Researcher: The surface in question is a mostly helical patch near the N-terminus of a nuclear transport factor 2 family protein from Emcibacter, and the binder is a nanobody.

Target sequence: MTIMTDKNLTETLVALEHRLLEAGATACAATFAELLHDDFVEIGKSGRRFVKSDFPEALSGPAPAVSLSDPELRPVTDTLALLLYTTTVTGRDGHIASQARRSSLWQLTDGRWQMIFHQGTPAGIT

Starting nanobody: QVQLVESGGGLVQVGGSLRLSCVVSGSDSNLPLMGWYRQAPGKRREMVADILSDGTAFYAGSVKGRFTISRDNAKKTSYLQMNNVKPEDTGVYYCRLINYKIYWGQGTQVTVSS

Backbone model:
């Protein structure tokens, strides 16, 4: 039995966050079906509430360049982890268009990590 | 510096098989998500398969049942077994690693001939 360290879990969950970002850009429904828990809830930067069945359709449209930085894992239980990070959207001109502070709750369910909650908060870049 | 080196590309007949390999060097991470993408001339780069460090795999619908991704964690290597290849599988295949950043290999050409 392999025990996953906090570093290894952080890397895994960050990789899954990247996969979800790419799935939004390409409208890949299968990725959302696999990585979102059935009880998933998101509170968007606008304050709007989304559930699993809203994805990927809620993300339709041209995908901006998004990068993820400053990840921080906070284990809550053996099966529940909070991941904190920052996203930066870069416009076509190469300038930063927006930033958001993000939090995700990831739950280990039936041997798989699934996102059960996500919230984005606009950062201080106008 | 992290390097991803693909190998195993080449010419393969329709219905045949080919195995791609990607070796990762210069990383001290657990290589949490390795994958393969492909790009045909004039098309966008598309996902083919991804695999987590525990062996959990994800596939594009167009290759499911025909391609198998696997990995050897001790060798820091991922493999893409391509079976029953079709002309649509022709393209440059790129190895990808995600940990805290996204890393790409330089690509290996796969050409499916009739």
């Amino acid at each position: 039995m392999t025990i996953m360290t906090d570093k290894n879990l952080t890397e895994t969950l960050v990789a899954l966050e990247h996969r979800l970002l790419e799935a939004g850009a390409t409208a890949c429904a299968a990725t959302f079906a696999e990585l979102l828990h059935d009880d998933f809830v998101e509170i968007g930067k606008s304050g709007r509430r989304f559930v699993k069945s809203d994805f990927p359709e809620a993300l339709s449209g041209p995908a901006p360049a998004v990068s993820l930085s400053d990840p921080e894992l906070r284990p809550v239980t053996d099966t529940l982890a909070l991941l904190l990070y920052t996203t930066t959207v870069t416009g076509r001109d190469g300038h930063i268009a927006s930033q958001a502070r993000r939090s995700s709750l990831w739950q280990l369910t039936d041997g798989r990590w699934q996102m059960i909650f996500h919230q984005g908060t606009p950062a201080g870049i106008t | 510096q992290v390097q991803l080196v693909e190998s195993g590309g080449g010419l393969v007949q329709v219905g045949g098989s080919l195995r791609l390999s990607c070796v990762v060097s210069g990383s001290d991470s657990n290589l949490p998500l390795m994958g393969w993408y492909r790009q045909a001339p004039g098309k966008r780069r598309e996902m083919v398969a991804d695999i987590l460090s525990d062996g959990t795999a994800f596939y594009a619908g167009s290759v499911k049942g025909r391609f198998t991704i696997s990995r050897d964690n001790a060798k820091k290597t991922s493999y893409l077994q391509m079976n029953n290849v079709k002309p649509e599988d022709t393209g440059v295949y790129y190895c990808r690693l995600i940990n805290y950043k996204i890393y790409w290999g330089q690509g290996t050409q796969v050409t499916v001939s009739s």

Modeller: Every structure and outcome here is a prediction, with no measured affinity behind it. Numbering runs sequentially along each chain, with no antibody scheme. Each mutant is compared with the template, the best design so far. At first that is the starting nanobody, which has no reliable placement on the target.

Researcher: What does R96N in the nanobody's CDR3 do?

Modeller: Predicted affinity is far higher, and this mutant becomes the template. N96 makes no consistent contact with the target, so contacts don't explain the gain. Perhaps removing arginine's length or positive charge lets the surrounding surface settle.

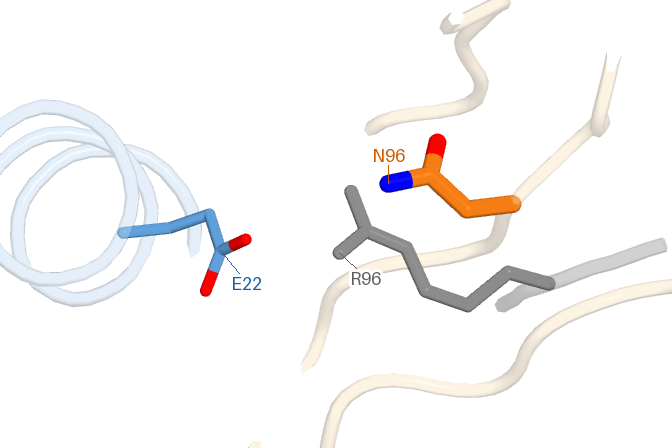
R96N beside target E22, with the old side chain gray, the new one orange and target residues blue, as in all the close-ups. Dashes in these pictures mark polar contacts in a single prediction; the discussion ignores those that don't recur across predictions.

Researcher: And I102N, further along CDR3?

Modeller: It underperforms in silico, so the template stands. I102 lies against target H18 and E22. Asparagine hydrogen-bonds to E22, but the H18 contact goes, as does the backbone hydrogen bond from binder N99 to H18. In this setting, the new bond apparently doesn't repay those losses.

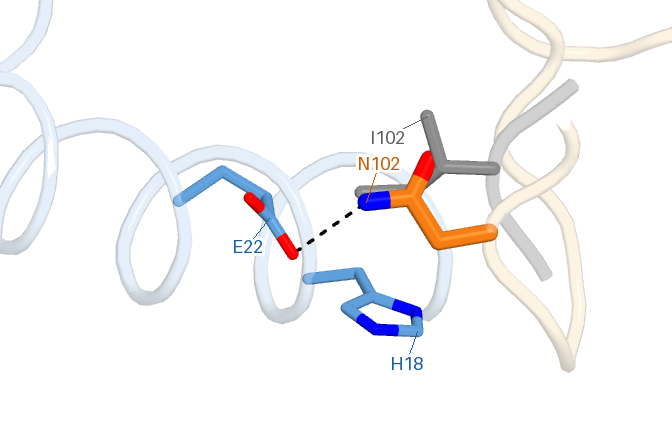
I102N with target H18 and E22.

Researcher: How about F58S in CDR2?

Modeller: That mutant is inferior by the score, and we keep F58. The phenyl ring rests on target E34 and L35, whereas serine offers a hydrogen bond to E34. Binder T56 and A57 also pick up contacts with target R112. Even so, a small hydroxyl seems a poor substitute for a ring covering leucine.

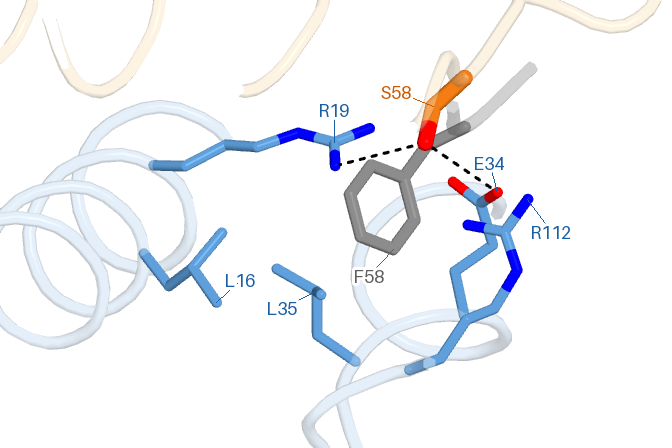
F58S with target L16, R19, E34, L35 and R112.

Researcher: What if D54N in CDR2 comes together with I98V and Y100W in CDR3?

Modeller: Predicted affinity is far lower, with no dependable binding mode, and all three are dropped. In the template, D54 only grazes target M4, while I98 sits against target A15 and H18. Y100 touches target V14 and P71, and its backbone hydrogen-bonds to H18. Shrinking one well-placed side chain and enlarging another could spoil the loop's fit, but no single mutation can be blamed.

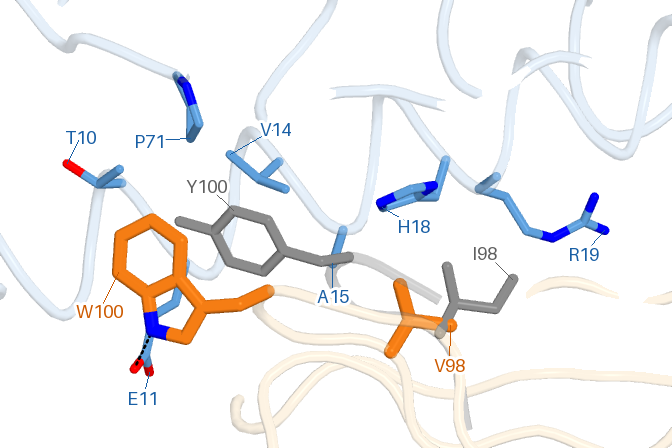
Y100W and I98V with target residues including V14, A15, H18 and P71.

Researcher: Take P32K in CDR1 with D50Y in CDR2 and I98Y in CDR3.

Modeller: The combination underperforms badly in silico and is discarded, having no trustworthy placement. P32 had been lying against target E11 and A15, D50 forming a salt bridge with target R19, and I98 contacting A15 and H18. The mutant removes that charge pair and puts larger side chains around a small alanine. Either could be enough.

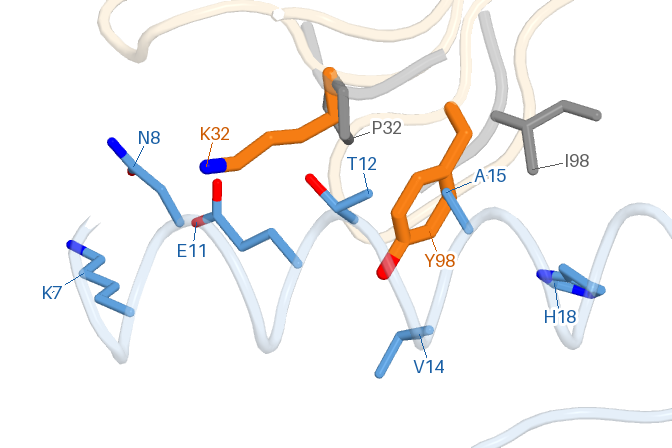
I98Y and P32K laid onto the template's pose, with target residues including E11, A15 and H18.

Researcher: What about D54R on its own?

Modeller: It is superior by the score and becomes the template. Where aspartate brushed target M4, the longer arginine lies against target R112, and the nanobody shifts. Binder D28 gains a salt bridge to target K7, S29 a hydrogen bond to E11, and P32 a contact with T12. In exchange, binder M47 leaves target R19, F58 leaves L35, and N99 loses its bond to H18. Two arginines are no charge match, so the benefit may come from the repositioning.

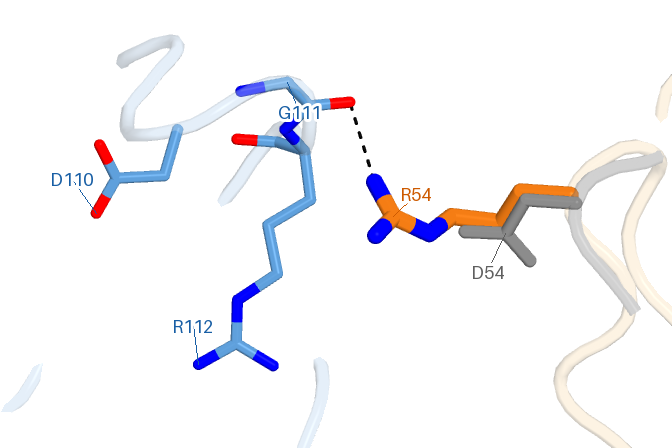
D54R near target D110, G111 and R112, with the old binder laid onto the new pose.

Researcher: How does F58W fare in that template?

Modeller: Predicted affinity is much lower, so F58 stays. Phenylalanine now nestles among target R19, A30, T31 and E34, and with tryptophan no convincing complex emerges. The larger ring may not fit with the nanobody seated this way.

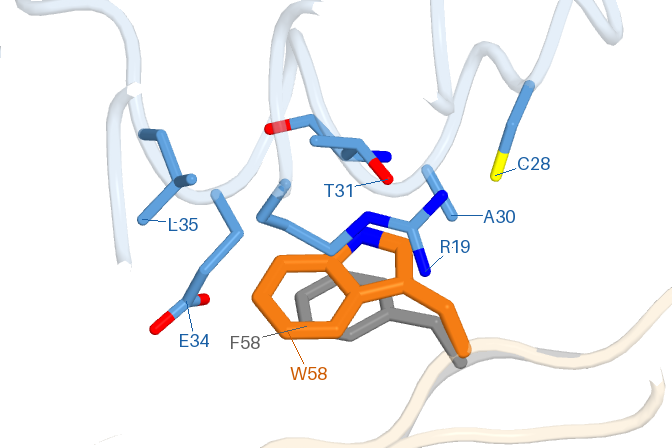
F58W laid onto the template's pose, with target residues including R19, A30, T31 and E34.

Researcher: And I102N, now with R54 present?

Modeller: It is far inferior by the score and isn't kept. I102 touches target H18 in this template, and the asparagine mutant has no well-defined pose. With the N99 bond already gone, the nanobody may depend more on isoleucine to hold that histidine.

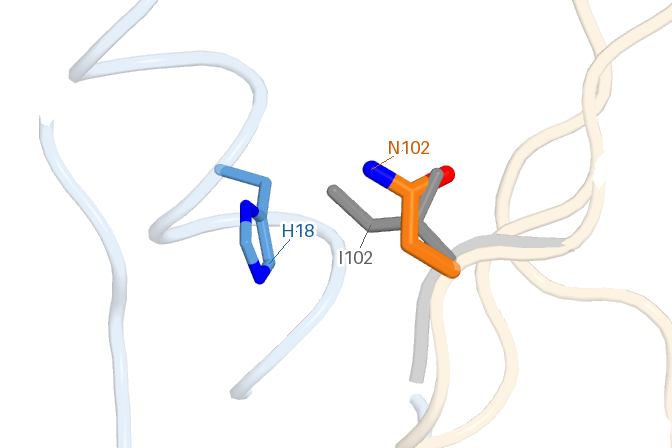
I102N laid onto the template's pose beside target H18.

Researcher: What happens with P32G?

Modeller: This one underperforms heavily in silico, leaving the template unchanged. The proline ring fits against target E11, T12 and A15, and the glycine mutant can't be placed with confidence. Glycine removes the contact surface and frees the backbone, which plausibly loosens CDR1.

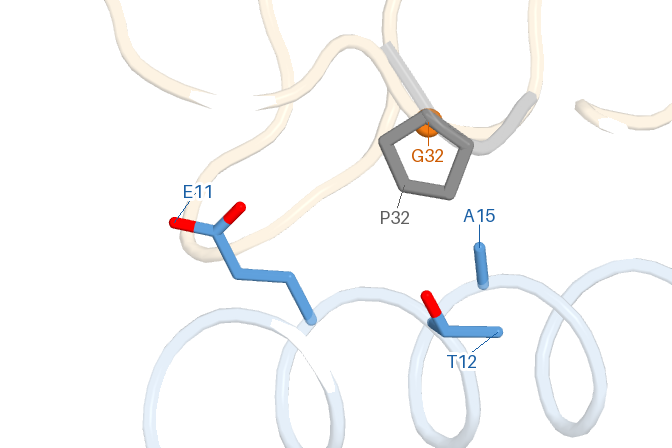
P32G laid onto the template's pose, with target E11, T12 and A15.

Researcher: And L33D, at the neighbouring position?

Modeller: Predicted affinity is far lower, so leucine remains. L33 lies over target A15 and R19, and the mutant lacks a credible pose. Aspartate might look like a partner for arginine, but burying a charge beside alanine's methyl group is probably costly.

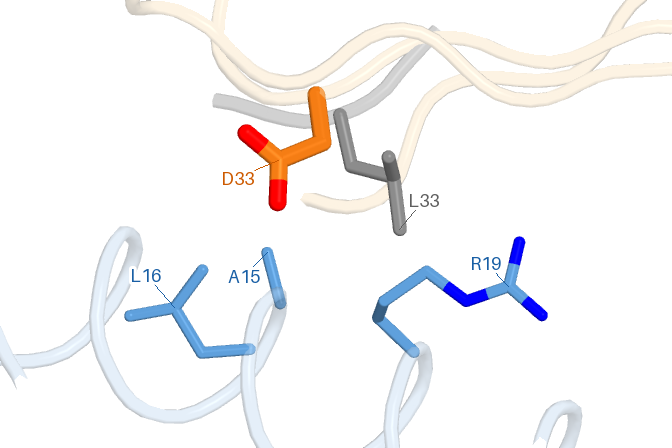
L33D laid onto the template's pose, with target A15, L16 and R19.

Researcher: What does I98L give?

Modeller: A mutant that is much inferior by the score, and it is set aside. I98 meets target A15 and H18, while leucine yields no reliable complex. The two are equally large and similarly hydrophobic, so shape is the likely issue: isoleucine branches closer to the backbone.

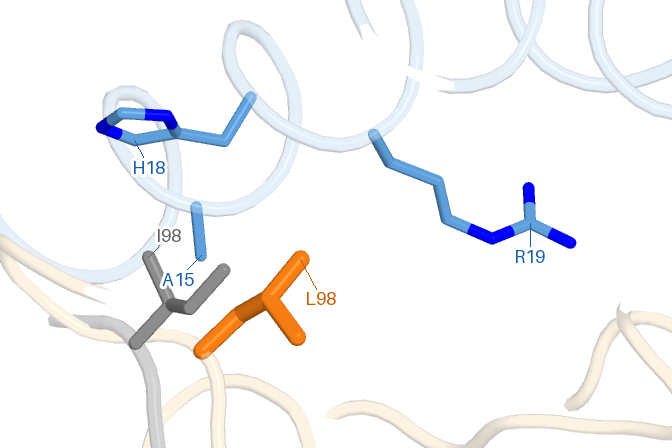
I98L with target A15, H18 and R19.

Researcher: How about P32R?

Modeller: It underperforms by a wide margin in silico, and we keep proline. Its contacts with target E11, T12 and A15 give way to an uncertain placement, although arginine could in principle pair with E11. Since both glycine and arginine fare poorly, the site seems to suit proline's compact, rigid ring.

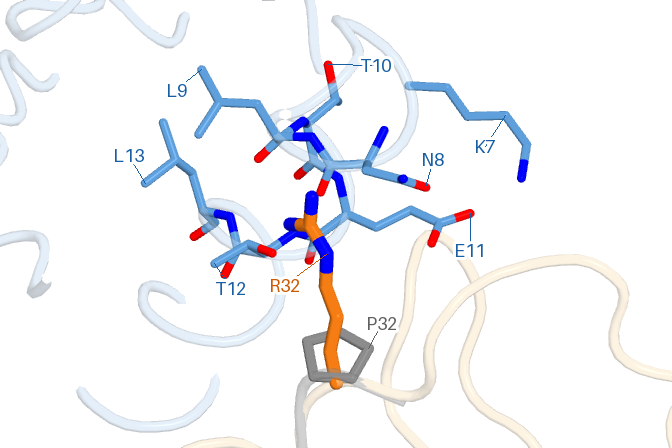
P32R laid onto the template's pose, with target residues K7 through L13.

Researcher: Suppose F58W, Y100M and I102N are made together.

Modeller: Predicted affinity is higher, and this mutant is the new template. F58 had touched target R19, A30, T31 and E34; W58 hydrogen-bonds to T31 and covers E34 and L35. Y100 had lain against target K7, T10, E11 and P71; flexible M100 reaches the nonpolar V14, L68 and P71, with a backbone hydrogen bond to H18. Position 102 trades its contact with target H18 for a hydrogen bond to E22.

The nanobody shifts again. Binder Y37 and N96 gain hydrogen bonds to target R19, with Y37 also resting against it, while the D28–K7, S29–E11 and P32–T12 contacts disappear. F58W and I102N each scored far worse alone in the same template, so their value depends on context. Y100M may enable a pose that suits them, but no mutant isolates it.

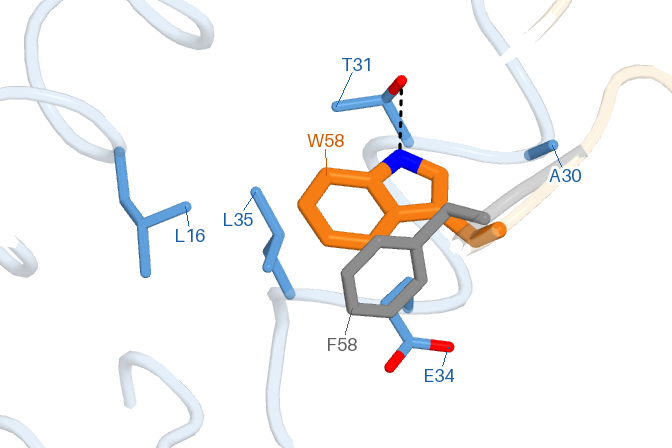
F58W with target L16, A30, T31, E34 and L35, with the old binder laid onto the new pose.

Researcher: From there, what about W58N?

Modeller: By the score it is far inferior, so tryptophan stays. W58 bonds to target T31 and spreads over E34 and L35, and the mutant has no dependable pose. Asparagine can donate a hydrogen bond too, but lacks the broad ring. As with serine earlier, a small polar group seems insufficient.

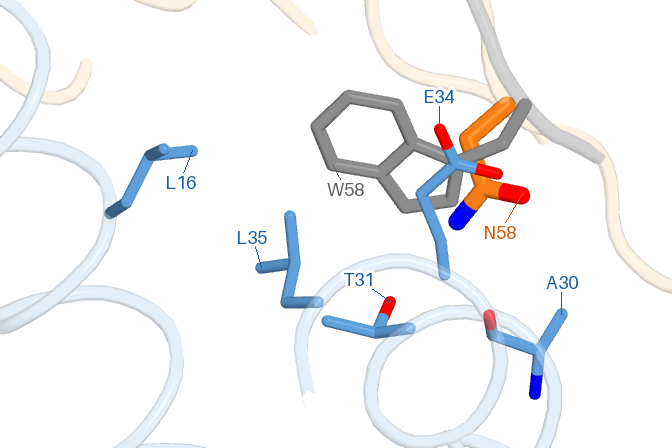
W58N laid onto the template's pose, with target L16, A30, T31, E34 and L35.

Researcher: And L33N?

Modeller: Predicted affinity is much lower, and the mutation is dropped. Leucine still covers target A15 and R19 in the template, whereas asparagine leaves the placement unresolved. It is neutral, which suggests that aspartate's charge wasn't the whole problem at this position.

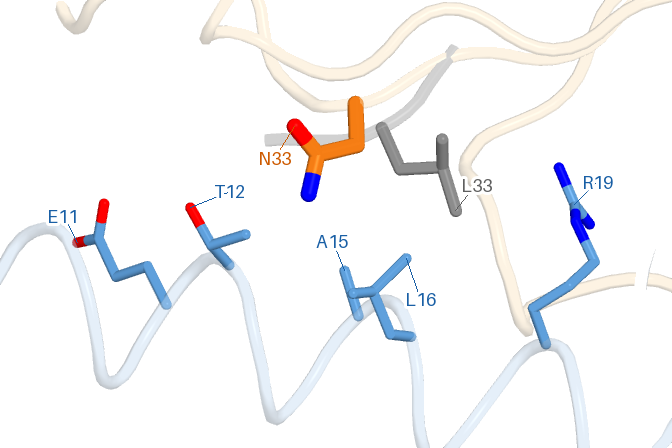
L33N laid onto the template's pose, with target residues including A15, L16 and R19.

Researcher: What does G35Y in CDR1 do?

Modeller: In silico it underperforms severely, with no convincing complex, so glycine is retained. G35 only just reaches target R19. Having no side chain may be its contribution, since a tyrosine could occupy the space the arginine needs.

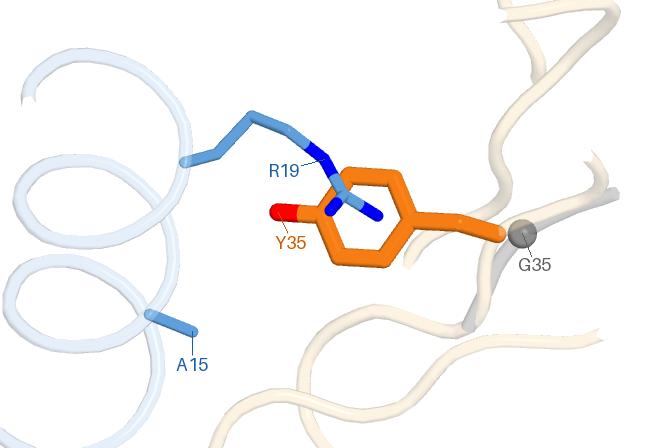
G35Y laid onto the template's pose, with target A15 and R19.

Researcher: How does D50K compare?

Modeller: It is far inferior by the score, and the template holds. D50 forms the salt bridge to target R19, and the lysine mutant finds no reliable position. Reversing the charge presumably turns attraction into repulsion.

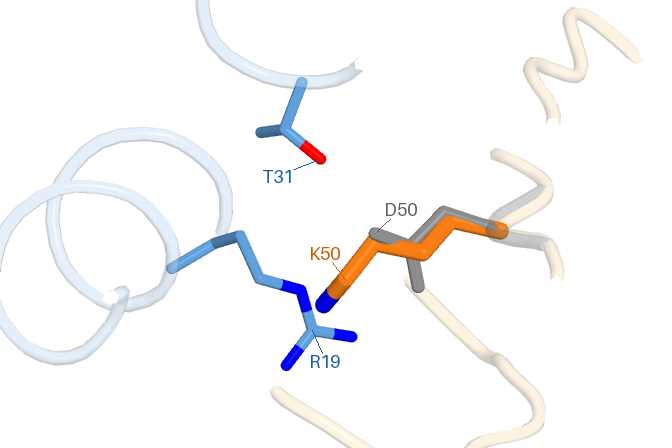
D50K laid onto the template's pose, with target R19 and T31.

Researcher: And L33T?

Modeller: Predicted affinity is far lower, so L33 stays. Its contacts with target A15 and R19 are replaced by no clear pose. Threonine has a methyl group but is shorter and partly polar. Taken with aspartate and asparagine, this points to a need for leucine's nonpolar bulk.

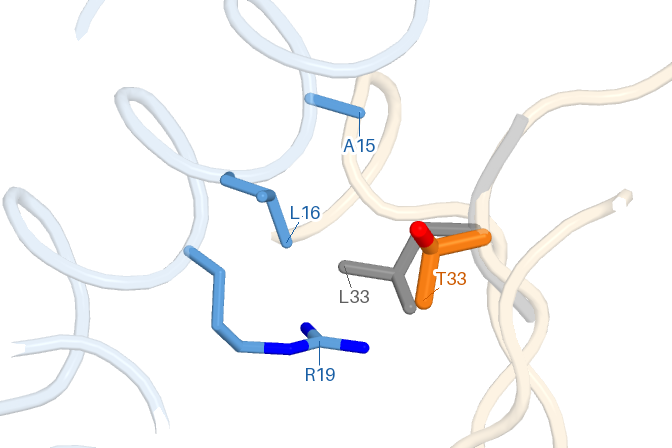
L33T laid onto the template's pose, with target A15, L16 and R19.

Researcher: Which design comes out best overall?

Modeller: The one carrying D54R, F58W, R96N, Y100M and I102N. Its predicted affinity is far higher than the starting nanobody's, and its interface is modelled with confidence.

Final nanobody: QVQLVESGGGLVQVGGSLRLSCVVSGSDSNLPLMGWYRQAPGKRREMVADILSRGTAWYAGSVKGRFTISRDNAKKTSYLQMNNVKPEDTGVYYCNLINMKNYWGQGTQVTVSS

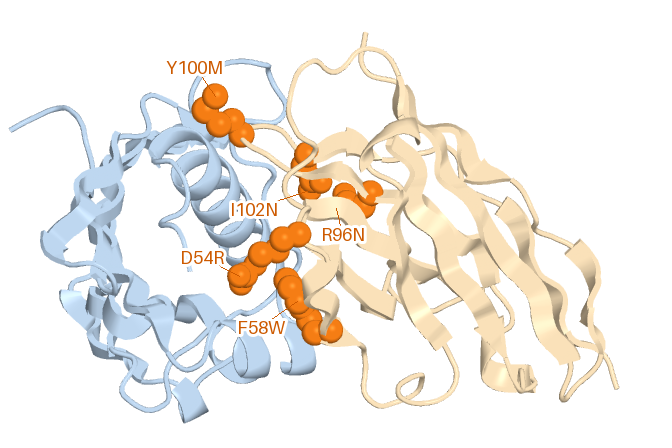
The whole final complex, with the target pale blue, the binder pale orange and side chains that differ from the start as orange spheres.

Researcher: So what does this target want from a binder?

Modeller: The predictions favor building around target R19, with an acid at binder position 50, hydrogen bonds from Y37 and N96, and room left by G35. Along the same helix, they favor closely fitting nonpolar side chains: P32 against target E11 and A15, L33 against A15 and R19, and I98 against H18 and R19. Binder L52 covers target L16.

Target H18 takes backbone hydrogen bonds from binder N99 and M100, whose side chain reaches V14, L68 and P71. Target E34 and L35 suit an aromatic at binder position 58. Tryptophan there and asparagine at 102, bonding to target E22, are favored only as a set with M100. At the edge, framework R44 bonds to the backbone of target A25, and E46 touches target A27.

The predictions argue against arginine at binder position 96, a positive charge at 50, bulk at 35, polar residues at 33 and small polar ones at 58. They also disfavor replacing P32 or I98, even with leucine in isoleucine's place.